# Fitting an Antibody Fv to the Surface of YqfC

The binder in this study, an antibody Fv, covers a surface built largely from β-strands on YqfC, a sporulation protein from Clostridia. Aromatic and aliphatic side chains lie exposed on these strands, next to an acidic loop. All structures and binding outcomes described here come from computation, and none has been measured.

Target sequence: MLKDWIQETQVLPEEIIQDIPVLYVLGQKEIKIMNYKKILHYSPEEMVLLLNANRLIVSGEALNIDYFNEDEICIRGHVISITYQSG

Starting design: VH: QVQLVQSGAEVKKPGSSVKVSCKASGGSFSQYAYSWVRQAPGQGLEYLGWILPIFDVTKYNEKFKGRVTITADKSTSTAYMELSSLRSEDTAVYYCARGDGGYSASPKNLYYWGQGTMVTVSS VL: DVVMTQSPLSLPVTLGQPASISCRSSQSVQNPYGKNYLYWFQQRPGQSPRRLIYKASNRDSGVPDRFSGSGSGTDFTLKISRVEAEDVGVYYCMQGGHSTITFGQGTKLEIK

Predicted starting complex, target first:
């Protein structure tokens, strides 16, 4: 039981650690990223965000920044891929 | 030191357009969103929209979408707000604002404010 | 749009006495992790707005400690523990928790 839980939950729940980046994805139409550090790049085809230890690359078509504040960014459009890239 | 310096007061006729400038100093102009807020005489603050110059991304308050155009010129570190089809109700002080560096580029981090630009619309 | 409602709209205060301004939002401005995107601004006569409080309770650098913010979700308060002559002006709350920024109507603080 405990071993199965550990194997199935390799990432700590966001409720426990507030500073861990969190992605909320609604199909292929919307991605909200919480606890990002900085927007490194944006085009309609690609968004690159700086996270705590790495970069997040969102690729797609007609991507736009719906809104953002100091903690959260919401990207809408047609999301094709989401990739972590070590920094 | 961050400073936002706006263009001077303007008197306009109904139906015309006005373009207000906001020149930023202190470096890294394109890395921050610039927001526009207006205040009619004796009234409260009303949000118009923002631009993030590095990516040329804009968003507008839907109340003003279609009449407001927000642009930026990275070479002069200047943001612009243009309001068209002016009416007497558009008489207001127009402010530009930017967030502080500690809380990123966010357009909702209205920390530094320009001195305001009075726009008077009268026939 | 999220409607921000301030009370009172006019606040005459005796010098040296406390002042309290309420701000209520029509929708929660709190995110799932408990952060409240509620901001307080001061506008002295003839001046541009000045931010006092960010994220409900955090004072900006250079803001006197007699100013404090509190609240969560939909109900927020700005308090001035001892009003000074320089505090005269209009105070606005603002929400940044939704796609559009909206401000309260303002509370005019005057020394009586």
């Amino acid at each position: 039981m405990l071993k199965d839980w550990i194997q199935e939950t390799q990432v700590l729940p966001e409720e426990i650690i507030q500073d861990i980046p969190v992605l909320y994805v609604l199909g292929q139409k919307e991605i909200k990223i919480m606890n990002y550090k900085k927007i490194l790049h944006y085009s309609p085809e690609e968004m690159v965000l700086l996270l705590n230890a790495n970069r997040l690359i969102v690729s797609g078509e007609a991507l736009n920044i719906d809104y953002f504040n100091e903690d959260e960014i919401c990207i809408r459009g047609h999301v094709i891929s989401i990739t972590y890239q070590s920094g | 030191q961050v400073q936002l310096v706006q263009s001077g007061a303007e008197v306009k006729k109904p139906g015309s357009s006005v373009k207000v400038s906001c020149k930023a100093s202190g470096g890294s102009f394109s890395q921050y969103a610039y927001s526009w807020v207006r205040q009619a005489p004796g009234q409260g603050l009303e949000y118009l929209g923002w631009i993030l110059p590095i990516f040329d991304v804009t968003k507008y308050n839907e109340k003003f979408k279609g009449r407001v155009t927000i642009t930026a010129d990275k070479s002069t570190s200047t943001a612009y707000m243009e309001l068209s089809s002016l009416r007497s109700e558009d008489t207001a002080v127009y402010y530009c604002a930017r967030g502080d560096g500690g809380y990123s580029a966010s357009p909702k981090n209205l920390y530094y404010w320009g001195q305001g630009t009075m726009v008077t619309v009268s026939s | 749009d999220v409607v921000m409602t301030q009370s009172p709209l006019s606040l005459p205060v005796t010098l040296g006495q406390p002042a309290s301004i309420s701000c209520r939002s029509s929708q929660s401005v709190q995110n799932p992790y408990g952060k409240n995107y509620l901001y307080w601004f001061q506008q002295r006569p003839g001046q541009s707005p000045r931010r006092l409080i960010y994220k409900a309770s955090n004072r900006d650098s250079g803001v006197p400690d007699r100013f404090s913010g509190s609240g969560s979700g939909t109900d927020f308060t700005l308090k001035i523990s001892r009003v000074e002559a320089e505090d005269v002006g209009v105070y606005y709350c603002m929400q940044g928790g939704h796609s559009t920024i909206t401000f309260g109507q303002g509370t005019k603080l005057e020394i009586k």

Binder residues are marked HC (heavy chain) or LC (light chain), and unmarked residues belong to the target. Numbering runs sequentially along each chain.

At the start, HC Phe55 lies against Ile39, Leu40, His41 and Tyr42, while HC Trp50, Leu52, Ala105 and Pro107 gather around the target's Phe68. LC Tyr33 covers Val22 and Met34, and binder lysines pair with Asp66 and Asp71. Each variant is compared with the template, the best design so far, and its substitutions are kept only if it scores higher.

## Variant 1

HC Phe55→Tyr, LC Tyr33→Pro and LC Tyr37→Lys together are predicted to weaken binding. All three replace aromatic contact residues, including the LC Tyr37 that hydrogen-bonds to Asp71. The variant cannot be placed reliably on the target, so its contacts are unknown, and no single substitution can be blamed.

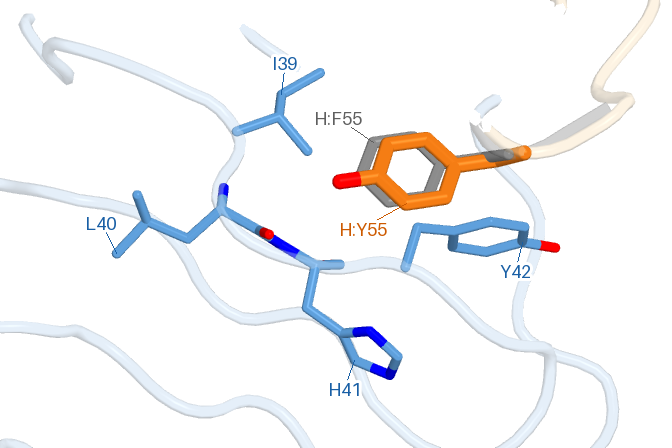
HC Phe55→Tyr beside Ile39, Leu40, His41 and Tyr42, with the old side chain in gray, the new one in orange and target residues in blue. These views use one predicted model apiece and draw its polar contacts as dashes; the text follows the consensus of the predictions, so the two can differ.

## Variant 2

HC Phe55→Met alone scores below the template. The phenyl ring rests on the strand from Ile39 to Tyr42, whereas the methionine variant has no dependable binding geometry. Methionine is nonpolar but flexible, which suggests that hydrophobicity alone is insufficient here.

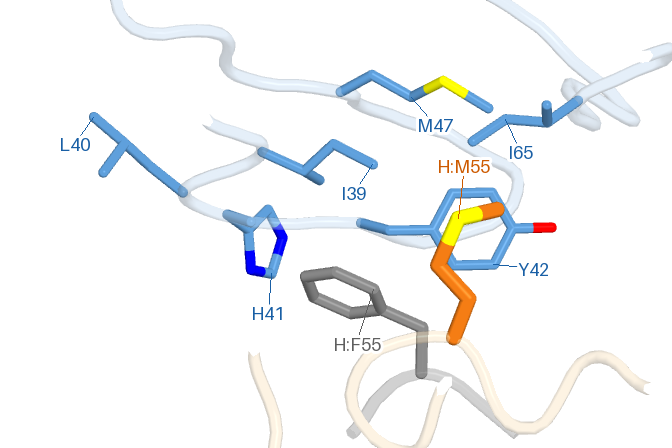
HC Phe55→Met with target residues Ile39 to Tyr42, Met47 and Ile65.

## Variant 3

HC Phe55→Ser is expected to hurt binding. A small polar group replaces the ring that covers Ile39 to Tyr42, and the modelled complex is again uncertain. Taken with the methionine result, this suggests that the site favors a broad, flat, nonpolar face.

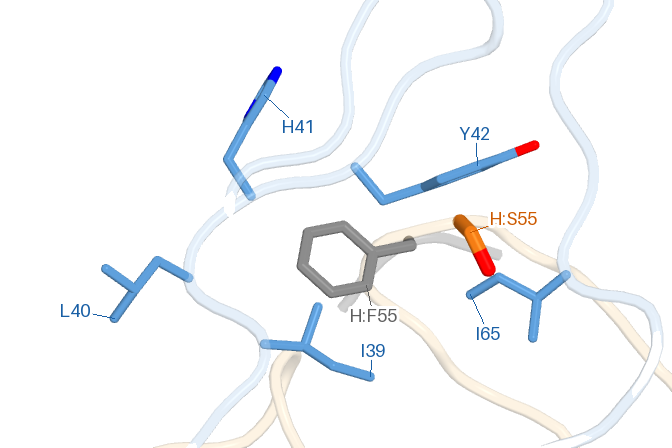
HC Phe55→Ser with target residues Ile39 to Tyr42 and Ile65.

## Variant 4

HC Ala105→Trp, HC Asn109→His and LC Tyr33→Trp score level with the template. HC Trp105 keeps alanine's contact with Phe68 and adds Tyr36 and Glu70. HC His109 hydrogen-bonds to Glu70, which the asparagine only grazes, and LC Trp33 reaches Leu2 as well as Val22 and Met34. However, LC Tyr37 and LC Lys55 lose packing against the acidic loop, which may offset these gains.

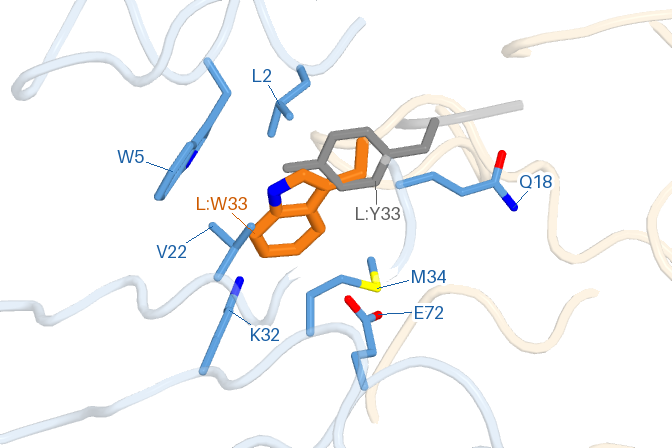
LC Tyr33→Trp among target residues including Leu2, Val22 and Met34.

## Variant 5

Combining HC Ala33→Tyr, HC Phe55→Ala and HC Val57→Met is predicted to weaken binding. The variant adds bulk near Phe68, removes the ring over Ile39 to Tyr42, and replaces the valine touching Tyr42 and Ile65. No trustworthy pose emerges. Loss of the ring is a plausible cause, given variants 2 and 3, but is not isolated here.

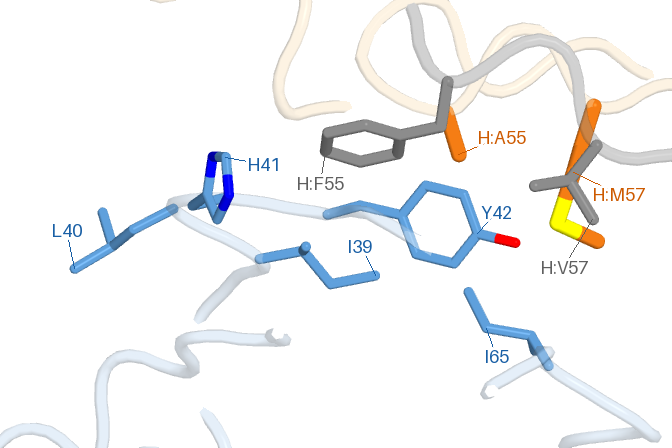
HC Phe55→Ala and HC Val57→Met beside Ile39 to Tyr42 and Ile65 of the target.

## Variant 6

LC Tyr33→Leu is predicted to strengthen binding greatly, and this variant becomes the template. The leucine, in CDR-L1, retains the packing on Val22 and Met34 and adds a backbone hydrogen bond to Gln18. Next door, LC Pro32 gains a main-chain hydrogen bond with Lys3. In CDR-H3, HC Ser106 takes over from HC Ala105 against Phe68, and HC Lys108 meets Asn69. A branched aliphatic side chain probably fits the nonpolar patch more closely than tyrosine, allowing the surrounding loop to settle.

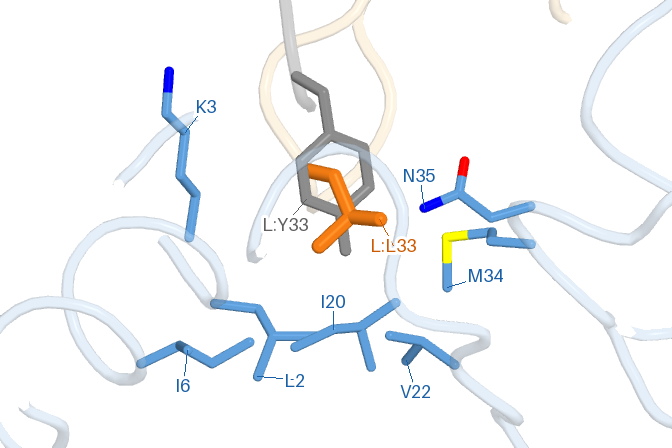
LC Tyr33→Leu with nearby target residues including Lys3, Val22 and Met34.

## Variant 7

LC Pro32→Ile leaves predicted binding about the same. Proline touches Leu2, Tyr24 and Met34, and isoleucine keeps all but Tyr24, while the main-chain hydrogen bond moves from Lys3 to Leu2. Either nonpolar residue appears acceptable, and the template retains proline.

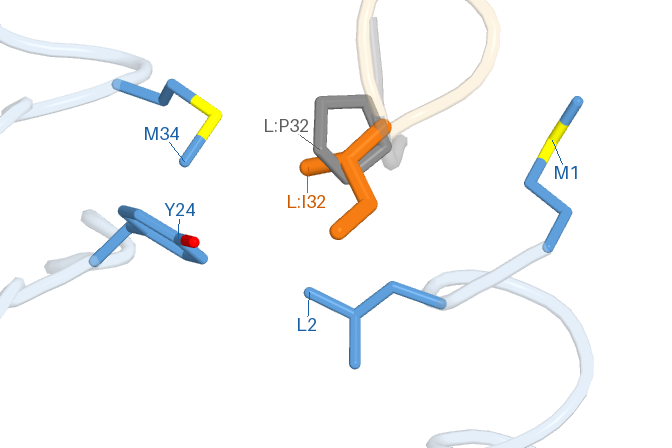
LC Pro32→Ile beside the target's Met1, Leu2, Tyr24 and Met34.

## Variant 8

With HC Lys108→Trp, LC Asn31→Lys and LC Leu33→Trp, the design scores below the template. HC Trp108 adds Tyr67 to the existing Asn69 contact. LC Lys31 turns a hydrogen bond with Glu72 into a salt bridge, but approaches the like charge of the target's Lys32. LC Trp33 leaves Met34 and lies against Ile17, Gln18 and Val22. Charge repulsion, a poorer nonpolar fit and lost backbone hydrogen bonds could each contribute.

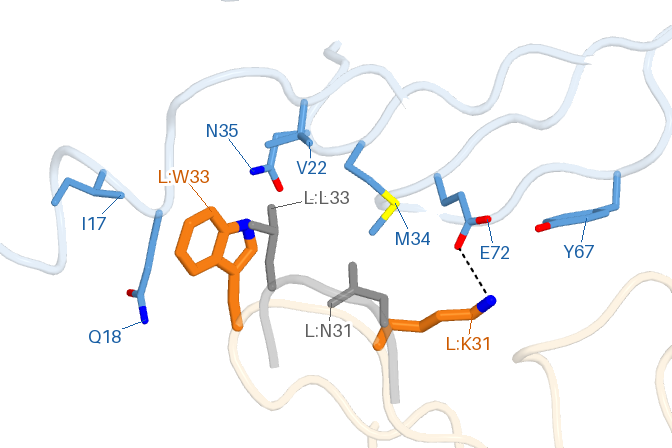
LC Leu33→Trp and LC Asn31→Lys with target residues including Ile17, Gln18, Val22, Met34 and Glu72.

## Variant 9

HC Pro107→Ala is expected to help binding and is carried forward. Proline rests on Phe68, whereas alanine only brushes Asn69 and Glu70, so the direct contacts do not explain the gain. Elsewhere, HC Ala33 meets Phe68, HC Trp50 replaces HC Val57 against Ile65, and the backbone of LC Gly97 bonds to Tyr67, although CDR-H3 loses packing on Asn69. Removing proline's constraint may permit this rearrangement.

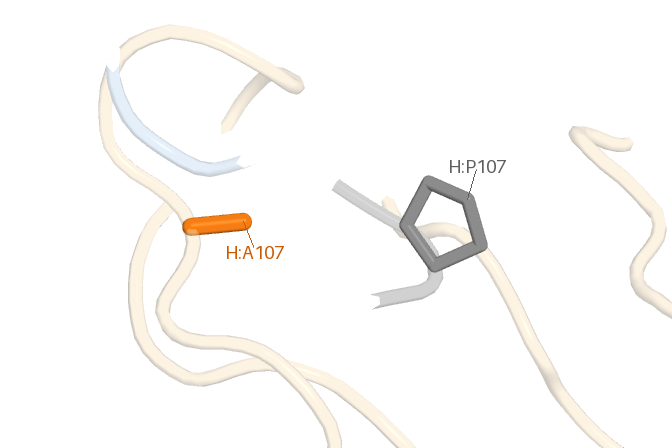
HC Pro107→Ala, with the previous binder superimposed on the new pose and no target residue near enough to draw.

## Variant 10

LC Pro32→Asn is predicted to weaken binding. Asparagine touches Tyr24 and Met34 but gives up proline's packing on Leu2 and its main-chain hydrogen bonds with Leu2 and Lys3. LC Gln30 also loses Met1, and LC Lys35 its bond to the Gln18 backbone. A polar amide is probably a poor match for these largely nonpolar surroundings.

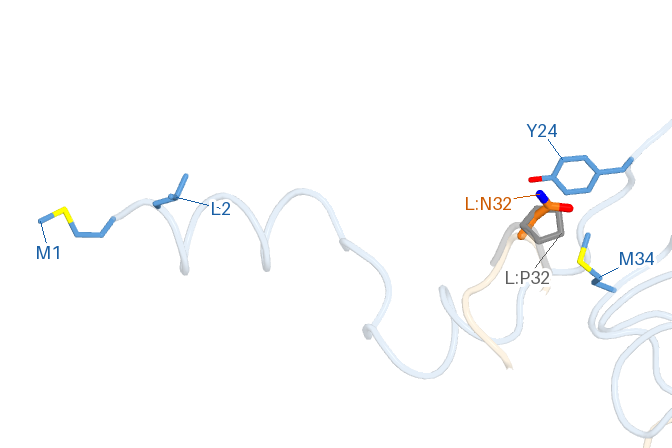
LC Pro32→Asn beside the target's Met1, Leu2, Tyr24 and Met34.

## Variant 11

LC Pro32→Ile, now on the template containing HC Ala107, scores about the same and is not kept. Isoleucine preserves only the Met34 contact, while HC Ser104 gains one with Lys37. Both isoleucine and asparagine lose the main-chain bonds to Leu2 and Lys3, so their different outcomes suggest that nonpolar character matters more than those bonds.

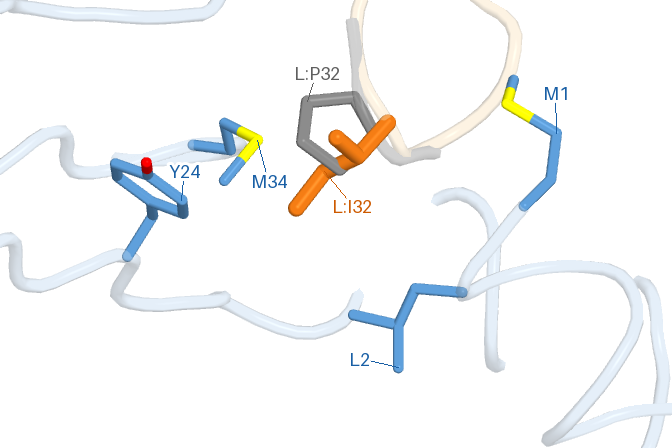
LC Pro32→Ile with target residues Met1, Leu2, Tyr24 and Met34.

## Variant 12

HC Lys108→Ser is expected neither to help nor to hurt. In this template the lysine has no persistent partner, and serine merely skims Phe68, Asn69 and Glu70. HC Ser106 regains Asn69, while CDR-L1 loses contacts with Met1 and Leu2. The template is unchanged.

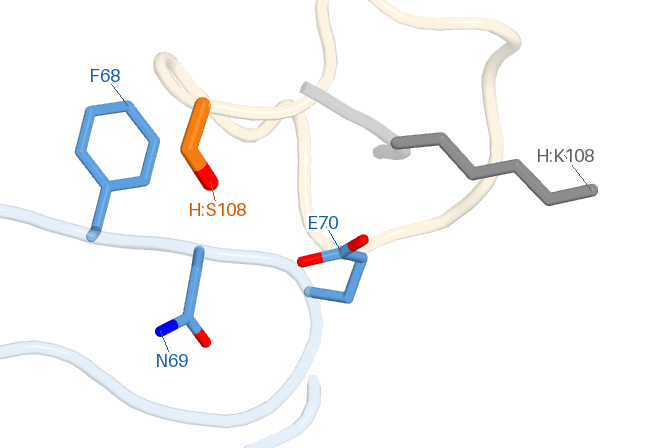
HC Lys108→Ser near Phe68, Asn69 and Glu70, with the previous binder superimposed on the new pose.

## Variant 13

HC Ala107→Pro, HC Lys108→Ser and LC Pro32→Ile together score above the template, and all three are carried forward. The restored HC Pro107 returns to Phe68, HC Ser108 stays at the margin of the interface, and LC Ile32 holds Met34 without the bonds to Leu2 and Lys3. HC Ser106 gains packing on Asn69 and LC Lys35 on Asp71, while HC Ala33 leaves Phe68.

Separately, the serine and isoleucine substitutions are neutral, and proline scores below alanine in variant 9. The effects therefore appear not to be additive: the better residue at HC position 107 seems to depend on the sequence that accompanies it.

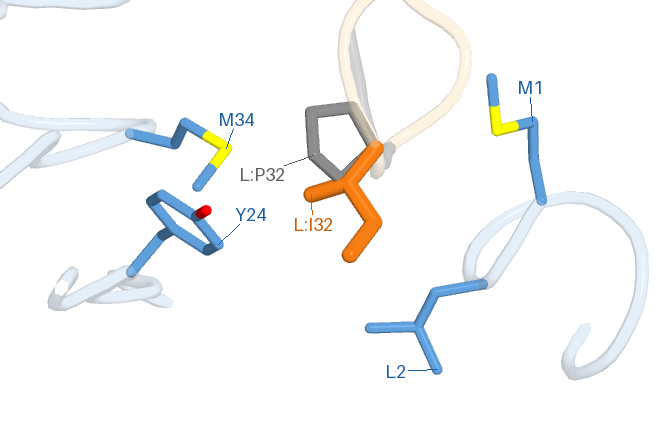
LC Pro32→Ile shown with Met1, Leu2, Tyr24 and Met34 of the target.

## Variant 14

HC Asn109→Leu, LC Tyr39→His and LC His98→Tyr are jointly expected to hurt binding. HC position 109 and LC position 98 hardly reach the target before or after. LC Tyr39, however, packs against Glu70 and hydrogen-bonds to it, and the shorter histidine does neither. That loss is a likely explanation, though untested alone, and HC Lys59 also loses its bond to the Asp66 backbone.

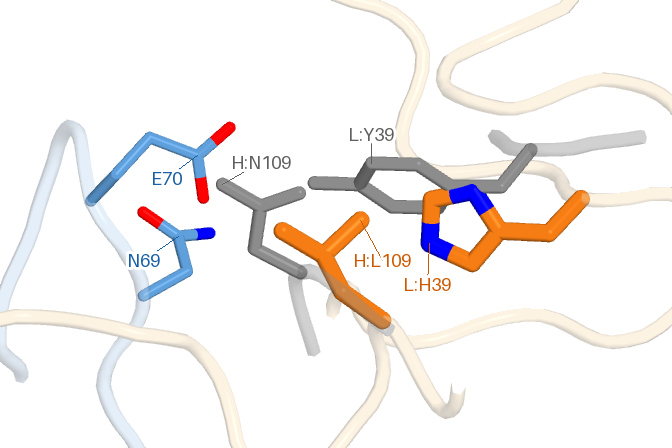
LC Tyr39→His and HC Asn109→Leu near the target's Asn69 and Glu70.

## Variant 15

HC Ser106→Lys scores below the template. Both side chains lie against Phe68 and Asn69, so the local contacts offer little explanation. In the other chain, LC Lys35 loses its hydrogen bond to Asn35 and its packing on Asp71. The long, charged side chain may subtly disturb how the Fv sits.

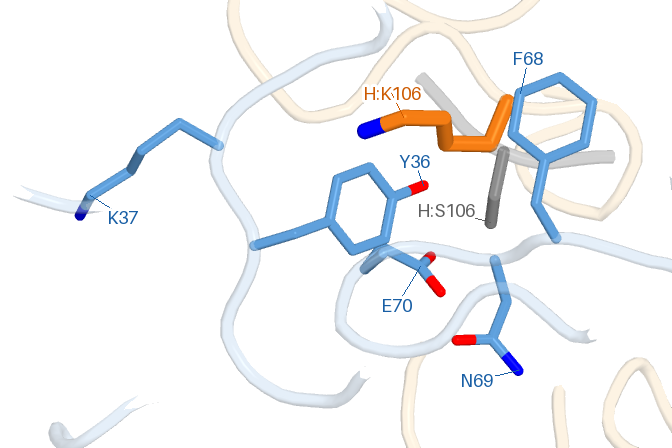
HC Ser106→Lys among target residues Tyr36, Lys37, Phe68, Asn69 and Glu70.

## Variant 16

LC Lys35→Thr makes no appreciable difference to predicted binding, and lysine stays. The lysine touches Gln18, hydrogen-bonds to Asn35 and forms a salt bridge with Asp71, whereas threonine scarcely reaches Asp71. These polar interactions may do little more than repay the cost of desolvating and immobilizing a lysine. New packing between LC Tyr37 and Glu72 could also compensate.

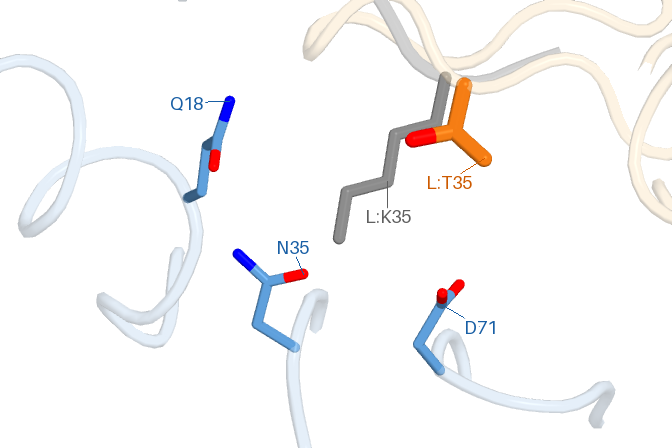
LC Lys35→Thr beside the target's Gln18, Asn35 and Asp71.

## Variant 17

HC Tyr103→Leu, HC Pro107→Glu and LC Leu33→Lys are predicted to weaken binding severely. The pose shifts, and HC Leu103 engages Lys38 and Ile39, whereas the tyrosine makes only glancing contacts. HC Glu107 abandons Phe68 and sits near the like-charged Glu70. LC Lys33 turns from Val22 and Met34 to Asn35 and Asp71. The new contacts apparently cannot replace the nonpolar packing lost at two sites, although the individual effects are not separable.

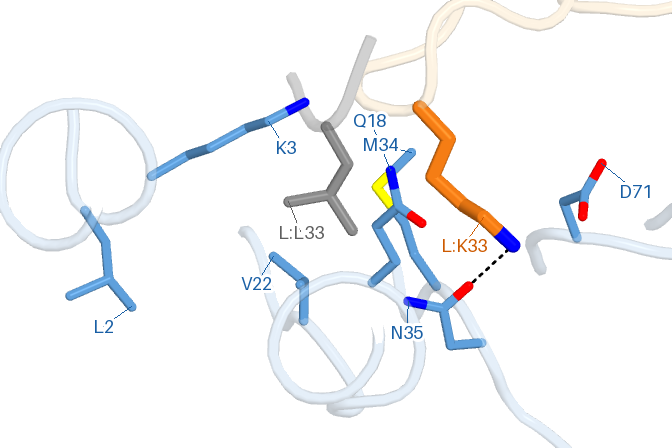
LC Leu33→Lys with target residues including Val22, Met34, Asn35 and Asp71.

## Variant 18

The combination of LC Asn31→Tyr, LC Ile32→Leu and LC His98→Tyr scores far below the template. LC Tyr31 touches Glu72 without asparagine's hydrogen bond, LC Leu32 still meets Met34, and LC Tyr98 remains at the edge of Tyr67. Beyond these sites, LC Leu33 loses Val22, HC Trp50 loses Ile65, and HC Lys59 loses its bond to the Asp66 backbone. Added bulk may unsettle both chains, but no one substitution can be held responsible.

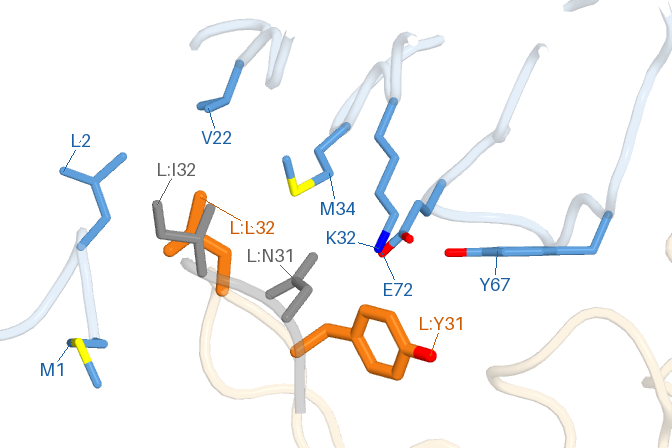
LC Ile32→Leu and LC Asn31→Tyr with target residues including Val22, Met34, Tyr67 and Glu72.

## What the target favors in a binder

The best design is variant 13, which scores far above the starting design and has a confidently predicted interface. It differs from the start by HC Lys108→Ser, LC Pro32→Ile and LC Tyr33→Leu.

Final design: VH: QVQLVQSGAEVKKPGSSVKVSCKASGGSFSQYAYSWVRQAPGQGLEYLGWILPIFDVTKYNEKFKGRVTITADKSTSTAYMELSSLRSEDTAVYYCARGDGGYSASPSNLYYWGQGTMVTVSS VL: DVVMTQSPLSLPVTLGQPASISCRSSQSVQNILGKNYLYWFQQRPGQSPRRLIYKASNRDSGVPDRFSGSGSGTDFTLKISRVEAEDVGVYYCMQGGHSTITFGQGTKLEIK

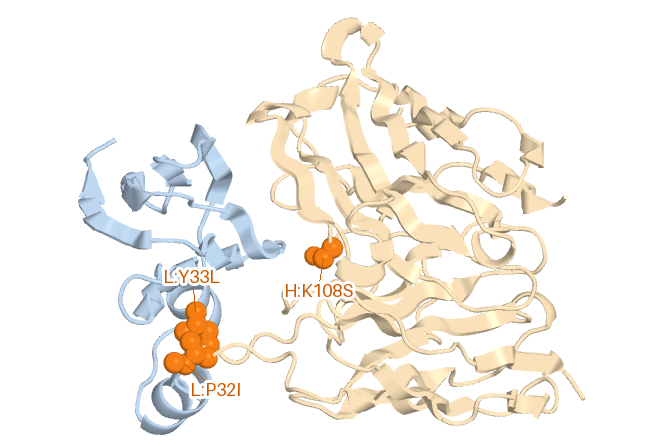
The whole final complex, with the target in pale blue, the binder in pale orange and side chains that differ from the start as orange spheres.

The predictions favor nonpolar cover for three parts of this surface. The strand from Ile39 to Tyr42 takes a phenyl ring at HC position 55. Val22 and Met34 suit leucine at LC position 33, supported by a nonpolar isoleucine or proline at LC position 32. Phe68 is enclosed by HC Trp50, a small HC Ser106 and HC Pro107, where alanine can also serve, depending on context.

Around these patches, the favored design offers hydrogen-bond donors and positive charges to the acidic residues: HC Lys59 and LC Ser99 to Asp66, LC Tyr39 to Glu70, LC Tyr37 and LC Lys55 to Asp71, and LC Asn31 to Glu72. None of these is tested alone, and the salt bridge from LC Lys35 appears dispensable.

The predictions argue against removing the ring at HC position 55, placing asparagine at LC position 32, or putting lysine at HC position 106. Combined substitutions also caution, less directly, against charges on the nonpolar patches, larger residues at LC position 31 and a shorter one at LC position 39. Overall, they favor side chains that fit the surface closely over larger ones that simply touch more of it.